# Designing a minibinder against a pyridoxal phosphate homeostasis protein

The binder covers a pocket and its rim on the pyridoxal phosphate homeostasis protein from the Terrabacteria group. Exposed backbone groups line the pocket, while a tyrosine, a leucine and several charged side chains surround it. Every structure and binding effect described here comes from computation rather than experiment.

Target sequence: MLIFYLRGDLVSIAEKVAEVKKTLVGYDNVKLVAATKYLTIEQTKELVEAGITDLGENRTDLFLEKYNALKDYDINWHFFGVVQSRKVKDIANRISCLHSLDRLSIAMELDRRLTKPLDCFVQINISEESNKQGIPLSQTKKFIKSLAKCTNIRVIGLMCIGKLTCEEDVLHEEFAKMQKMQKEIQEMNLDYAPCHELSMGMSNDYLIALEHGATYIRLGRIFLE

Starting binder, with two helices and a short tail: MPEIDLPPKENFEAFSTTLKALKAVQRFLKAAKKEGASEEIIRDAEELIEALTDFLYGLGPSG

Structure prediction before any mutation:
């Protein structure tokens, strides 16, 4: 007789967390942010109980559901998704970090609503695909300069989503460009944009991103595979 | 590409299946070019890769 009730997965979320943490040994100062998009509230609780305290969501409605359901947990919430202007009120002062900043209008709306500085990553469309979020790499310095009057926006780094490709050399090239631009922003010596961090690397490419100085990785699918 | 609104479980399965398909077509294209496949076959594979990529971005890569 087959035991079909063993689970939808043969490996618990806690075991997956332990497996991922083993791959991070040797990388100091890398923050694992668990992407909860694919997780139920119960699976999200399992992540937190396994010791993951940085969680990220892509949609404001799903974020609010998890935020409210997990209020008794000590969670640093991150937001990765496209921020609609009318939804800024739903994330401002609830999140610890925004990874998807790519428009001045959103920065200004955040700045107006925030009661303290928010750590932000500027999102770069590093693959230069027209259907992808983020600003063009060549516009990075101009965009960050435009944030000077936003006293509640602190640019801690740059973010990208690597190209969906089986060609590892493409990923190496993209992540190297991100690290180069990070250094260029640091050399601008802007007090509101220290830019010491890189948010890059997801389940399919985080090991490559780590080779290029990733300090925030966004893992979600790996916890369910 | 417009956002594709699916519940989380369906999104996960659609993304997983489509990503596997994308990678399979990328591998086919590489082999087809090496073996001298017709220009029509190469063009059809490239168009399919573009369509699958657009669909994946509509689902929203996350983590």
């Amino acid at each position: 007789m087959l035991i079909f009730y063993l689970r939808g997965d043969l490996v618990s979320i806690a075991e997956k967390v332990a497996e991922v943490k083993k791959t991070l040994v040797g990388y100091d100062n890398v923050k694992l942010v668990a992407a909860t998009k694919y997780l139920t509230i119960e699976q999200t609780k399992e992540l937190v109980e396994a010791g993951i305290t940085d969680l990220g969501e892509n949609r404001t409605d799903l974020f609010l559901e998890k935020y409210n359901a997990l209020k008794d947990y000590d969670i640093n919430w991150h937001f990765f998704g496209v921020v609609q202007s009318r939804k800024v009120k739903d994330i401002a002062n609830r999140i610890s970090c925004l990874h998807s900043l790519d428009r001045l209008s959103i920065a200004m709306e955040l700045d107006r609503r925030l009661t303290k500085p928010l750590d932000c990553f500027v999102q770069i469309n590093i693959s230069e695909e027209s259907n992808k979020q983020g600003i063009p790499l060549s516009q990075t310095k101009k965009f960050i300069k435009s944030l000077a009057k936003c006293t509640n926006i602190r640019v801690i780094g740059l973010m990208c989503i690597g190209k969906l490709t089986c060609e590892e050399d493409v990923l190496h090239e993209e992540f190297a460009k991100m690290q180069k631009m990070q250094k260029e922003i640091q050399e601008m010596n802007l007090d509101y944009a220290p830019c010491h961090e890189l948010s890059m690397g997801m389940s399919n490419d985080y090991l490559i991103a780590l080779e290029h100085g990733a300090t925030y990785i966004r893992l979600g699918r790996i916890f369910l595979e | 590409m417009p956002e594709i609104d699916l519940p989380p479980k369906e999104n996960f399965e659609a993304f997983s299946t489509t990503l596997k398909a994308l990678k399979a077509v990328q591998r086919f294209l590489k082999a087809a070019k090496k073996e001298g496949a017709s220009e029509e076959i190469i063009r059809d594979a490239e168009e399919l890769i573009e369509a699958l990529t657009d669909f994946l971005y509509g689902l929203g890569p996350s983590g």

Each candidate makes substitutions in the template, the best design so far. Substitutions and numbered positions always refer to the binder.

## The pocket and its rim

What follows from N to Y at position 11 and G to N at position 63? Binder N11 rests on target Y38, and the terminal G63 forms backbone hydrogen bonds with target S203, G220 and R221.

Prediction: The candidate scores below the template. It has no reliable placement, so contacts cannot explain the decline.

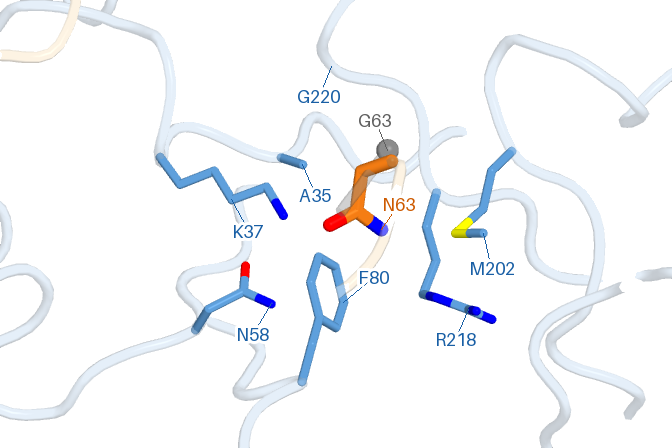
G to N at position 63 near target K37, F80 and G220, with the old residue gray, the new orange and the target's blue. These views use one predicted model apiece and draw its polar contacts as dashes; the text follows the consensus of the predictions, so the two can differ.

How do F to G at position 15 and Y to A at position 57 fare? Binder F15 lies against target R221, while Y57 hydrogen-bonds to target E129 and touches N131, K132 and L164.

Prediction: Modelled binding is much weaker, and the pose is uncertain. Removing both rings probably costs packing, and glycine may loosen the helix.

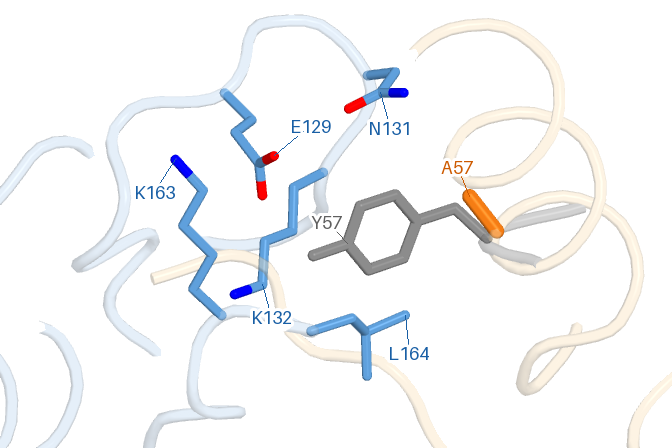
Y to A at position 57, overlaid on the earlier pose beside target E129, K132 and L164.

What about E to R at position 3, N to H at 11, F to H at 12 and G to A at 58? Binder E3 pairs with target R59, N11 touches target Y38, and F12 contacts target Y38, R221 and L224. Binder G58 has no steady partner.

Prediction: By the model, this candidate is far less likely to bind. No clear pose emerges. Losing the nonpolar ring at position 12 is one possible cause.

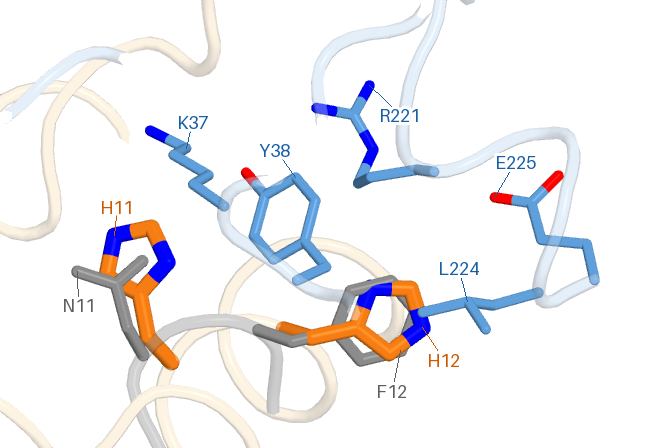
F to H at position 12 and N to H at 11, near target Y38, R221 and L224.

What comes of P to S at position 2, N to D at 11 and D to E at 54? Binder P2 makes no lasting contact, N11 meets target Y38, and D54 hydrogen-bonds to target N131.

Prediction: Computed affinity decreases sharply. Without a dependable pose, the cause remains open.

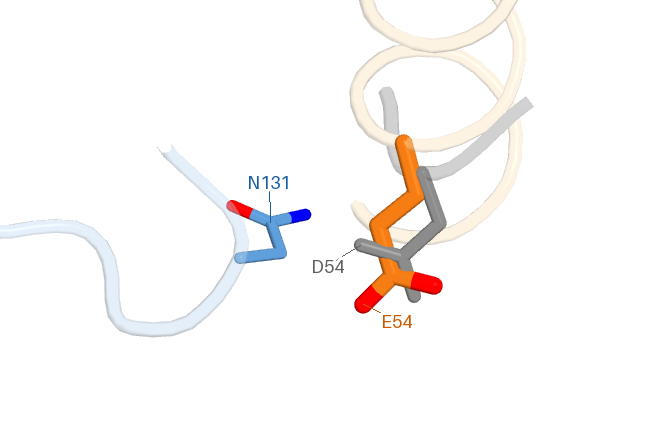
D to E at position 54, overlaid on the earlier pose beside target N131.

## The tail and the target's L164 loop

How does the binder respond to E to R at position 3, K to L at 23 and S to I at 62? Its E3 forms a salt bridge with target R59, K23 has no regular partner, and S62 touches target K37.

Prediction: Modelled binding is stronger, and this becomes the template. Binder L23 settles against target T165 and C166, R27 also reaches C166, and I62 grazes target Y38 and M202. The added packing may outweigh placing R3 near the like-charged target R59 and losing hydrogen bonds to target R221.

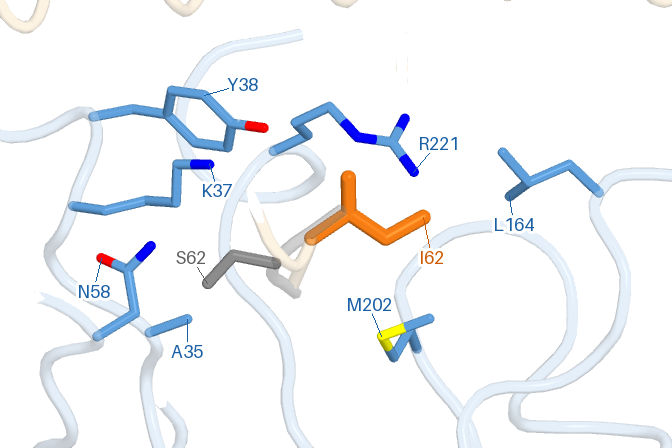
S to I at position 62, near target K37, Y38 and M202.

What happens with S to T at position 16 and L to F at 19? Binder S16 only brushes target R221 and E225, as L19 does target L164, N204 and R221.

Prediction: The pair is expected to help and is carried forward. Binder T16 keeps the same faint contacts, but F19 presses against target L164 and N204, suggesting that the larger ring fills a gap.

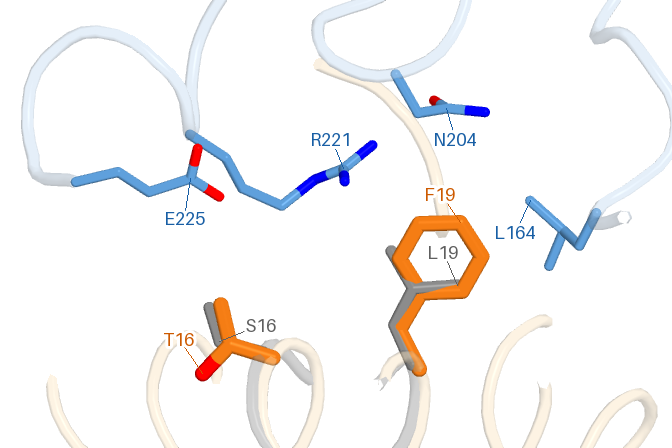
L to F at position 19 and S to T at 16, near target L164, N204 and R221.

And P to K at position 8 with F to Y at 19? Binder P8 leans on target Y38, and F19 on target L164 and N204.

Prediction: This candidate scores far below the template and cannot be placed reliably. The added hydroxyl may fit poorly, or the helix start may need proline.

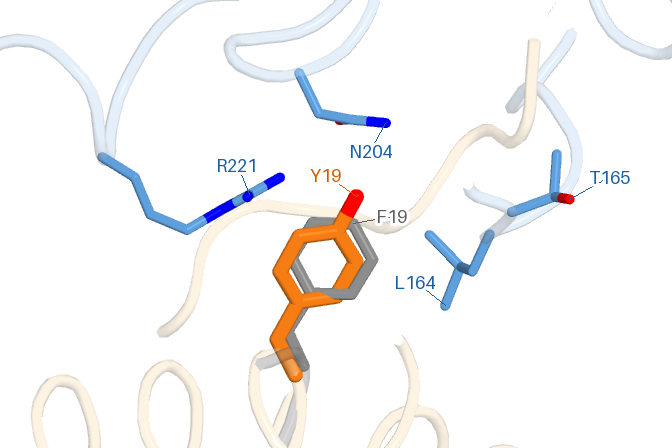
F to Y at position 19, overlaid on the earlier pose beside target L164 and N204.

What follows from R to E at position 27, Y to F at 57 and I to A at 62? In this template, R27 grazes target C166, Y57 meets target K132 and L164, and I62 contacts target F80 and I161.

Prediction: Expected binding is far weaker, with no settled pose. Alanine may leave the pocket underfilled, though the reversed charge or missing hydroxyl could also matter.

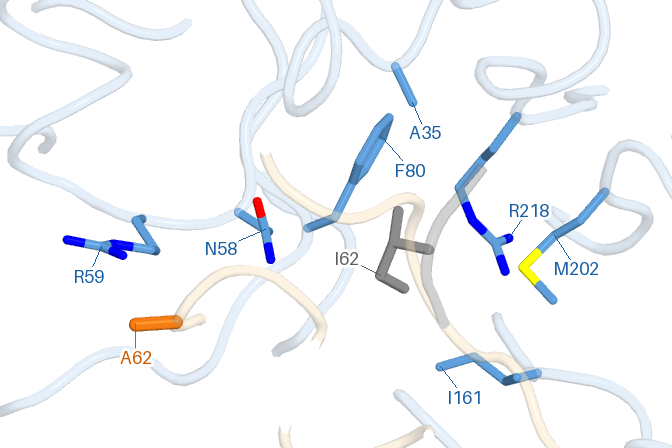
I to A at position 62, overlaid on the earlier pose beside target F80 and I161.

How do F to Q at position 15, I to W at 62 and G to Y at 63 fare? Binder F15 covers target R221, I62 touches target F80 and I161, and G63 bonds to target S203, G220 and R221.

Prediction: Modelled affinity decreases. Binder Q15 hydrogen-bonds to target Y38 and R221, and Y63 fills the pocket with its backbone bonds intact. However, W62 lies against target L164, N204 and R221, while binder F19 and L22 lose packing there. The bulkier tail may compete with its own helix.

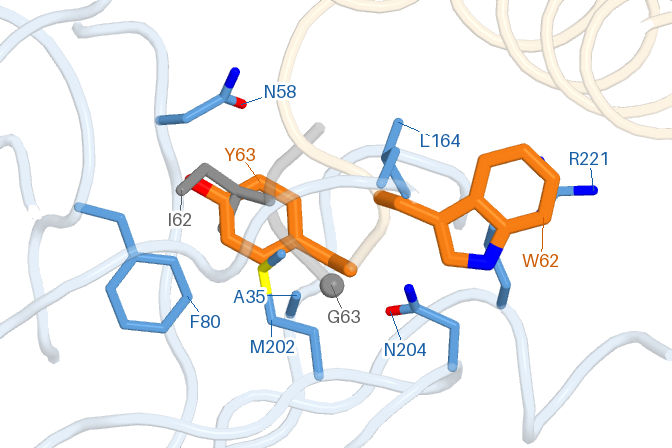
G to Y at position 63 and I to W at 62, near target F80, L164 and M202.

What about F to N at position 19 and L to F at 22? Both old residues touch target L164, and F19 also meets target N204.

Prediction: Together they are expected to hurt greatly. The pose is unresolved, but a polar amide and a bulkier neighbor could disrupt this nonpolar cluster.

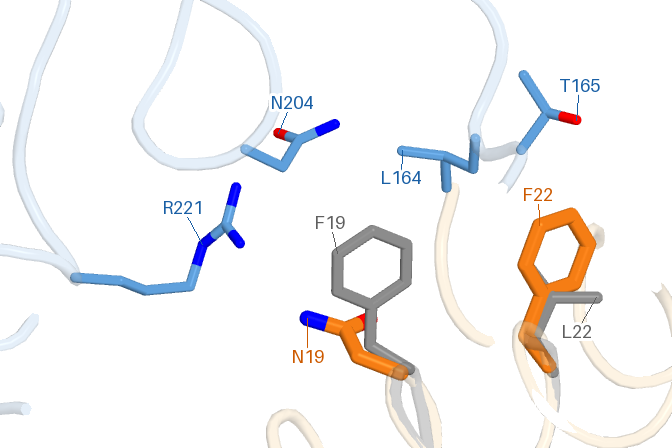
F to N at position 19 and L to F at 22, overlaid on the earlier pose beside target L164 and N204.

## Around the target's Y38 and N131

What comes of F to Y at position 12 and I to H at 62? Binder F12 sits against target Y38, R221, L224 and E225, and I62 against target F80 and I161.

Prediction: The model finds binding much less likely and gives no trustworthy pose. Polar histidine may suit isoleucine's surroundings poorly, although neither substitution is tested alone.

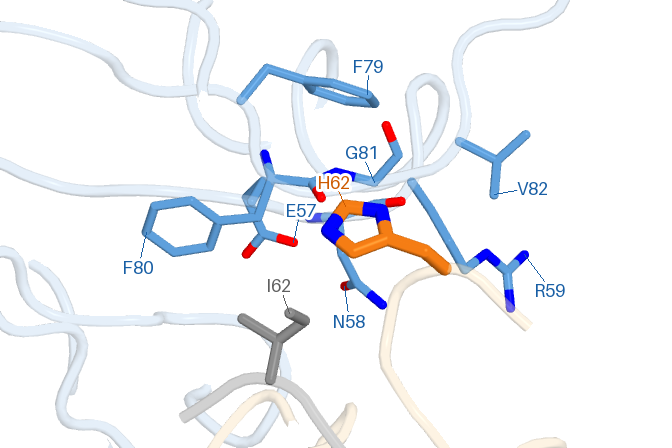
I to H at position 62, overlaid on the earlier pose beside target N58 and F80.

What happens with N to H at position 11, F to Y at 12, E to I at 13 and E to K at 50? Binder N11 and F12 both contact the patch around target Y38, while neither glutamate has a steady partner.

Prediction: Computed affinity increases, giving a new template. Binder H11 lies against target K37 and Y38 and hydrogen-bonds to the latter, a plausible source of the gain. Binder Y12 retains most of the old packing, I13 stays clear, and K50 skims target S130 and N131. Tyrosine's acceptance here points toward H62 as the previous candidate's problem.

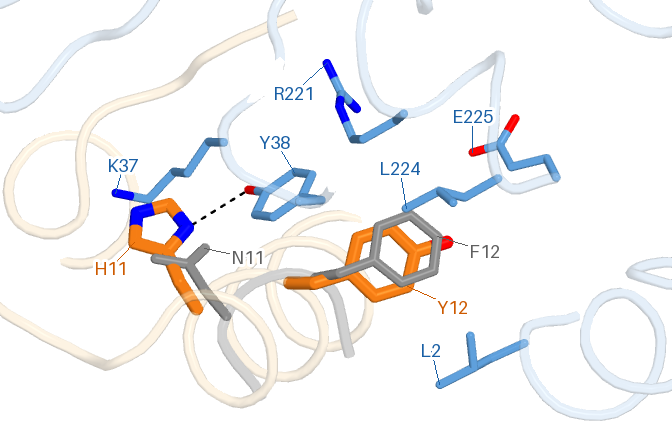
F to Y at position 12 and N to H at 11, near target K37, Y38 and R221.

What follows from A to E at position 51 and G to A at 58? Neither old residue touches the target consistently.

Prediction: The candidate scores above the template and replaces it. Neither new residue makes steady contact, so the interface offers no explanation. Alanine may stabilize the second helix.

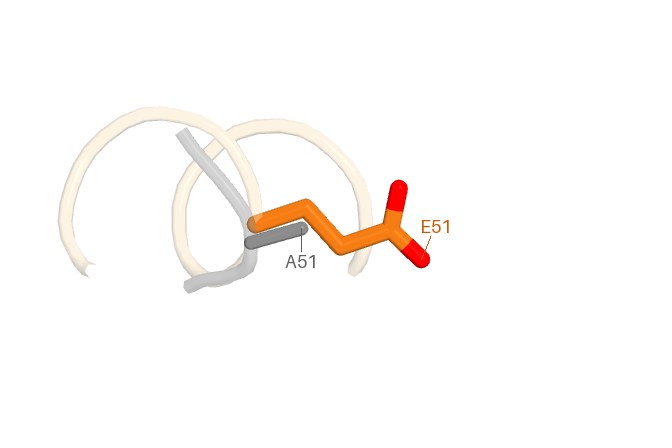
A to E at position 51, with no target residue close enough to draw.

## The target's R59 and the pocket

How do D to E at position 5, F to M at 15 and I to L at 62 fare? Binder D5 pairs with target R59, F15 covers target R221, and I62 now nestles among target A35, K37, Y38, E57, N58 and F80.

Prediction: Modelled binding is much weaker. Binder E5 keeps the salt bridge but approaches the like-charged target D61. Binder M15 shifts to target Y38, L62 moves to target L164, and H11 loses its hydrogen bond. Shape appears to matter even when chemical character is preserved.

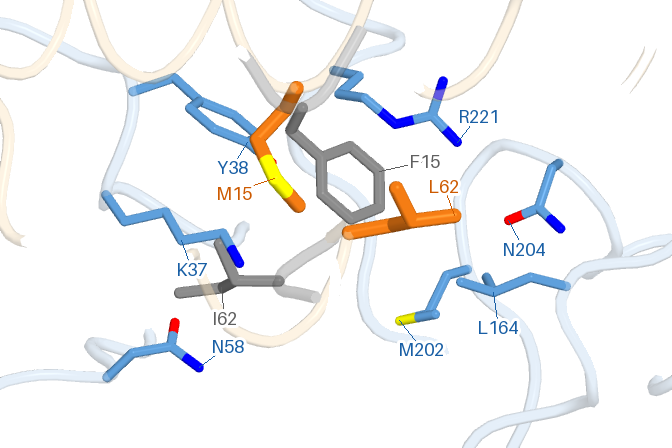
I to L at position 62 and F to M at 15, near target Y38, L164 and R221.

What about D to H at position 54 and G to H at 63? Binder D54 hydrogen-bonds to target N131, and G63 to target S203, G220 and R221.

Prediction: Expected affinity decreases steeply, and the placement is unreliable. Either set of hydrogen bonds could be disturbed.

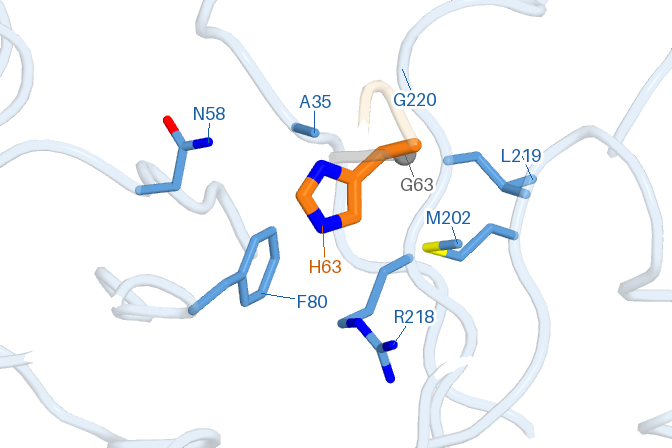
G to H at position 63, near target F80, M202 and G220.

And G to H at position 63 with D to W at 5? These replace the same terminal glycine and the partner of target R59.

Prediction: This pair scores far below the template. Binder W5 rests on target R59 without a salt bridge. Binder H63 contacts target A35, F80 and M202, but target R221 loses both its bond to the tail and its packing with binder F15. Either substitution could be responsible.

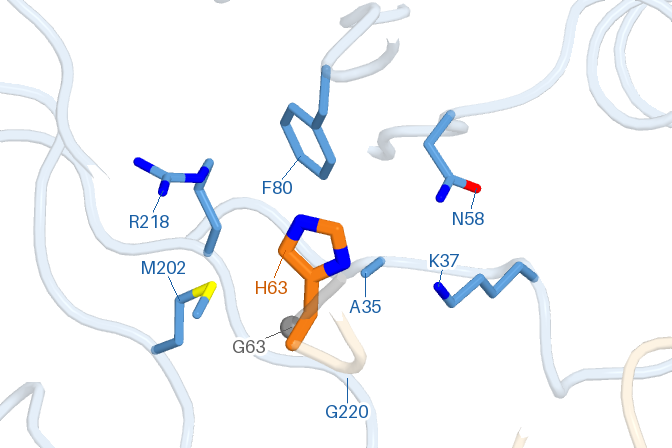
G to H at position 63, near target A35, F80 and M202.

## The whole interface

The best design is the template formed by A to E at position 51 and G to A at 58, with predicted binding far stronger than at the start. It also carries R3, H11, Y12, I13, T16, F19, L23, K50 and I62.

Final sequence: MPRIDLPPKEHYIAFTTTFKALLAVQRFLKAAKKEGASEEIIRDAEELIKELTDFLYALGPIG

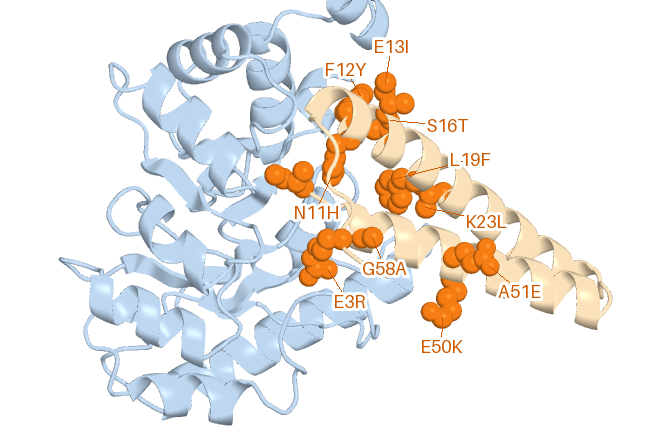
The final complex, with the target pale blue, the binder pale orange and side chains that differ from the start as orange spheres.

Because substitutions come in groups, individual preferences remain inferences. In the pocket, the predictions favor isoleucine at position 62 and a terminal glycine bonded to target S203, G220 and R221. Around target Y38 and R221, they favor a hydrogen-bonding histidine at position 11, tyrosine or phenylalanine at 12, and phenylalanine at 15.

Along the target's L164 loop, they favor nonpolar packing from binder F19, L22 and L23. Polar contacts complete the rim: binder D5 with target R59, D54 with target N131, and Y57 with target E129 and K132. The predictions argue against enlarging position 63, replacing isoleucine at 62, adding polarity at 19, or removing the rings at 15 and 57.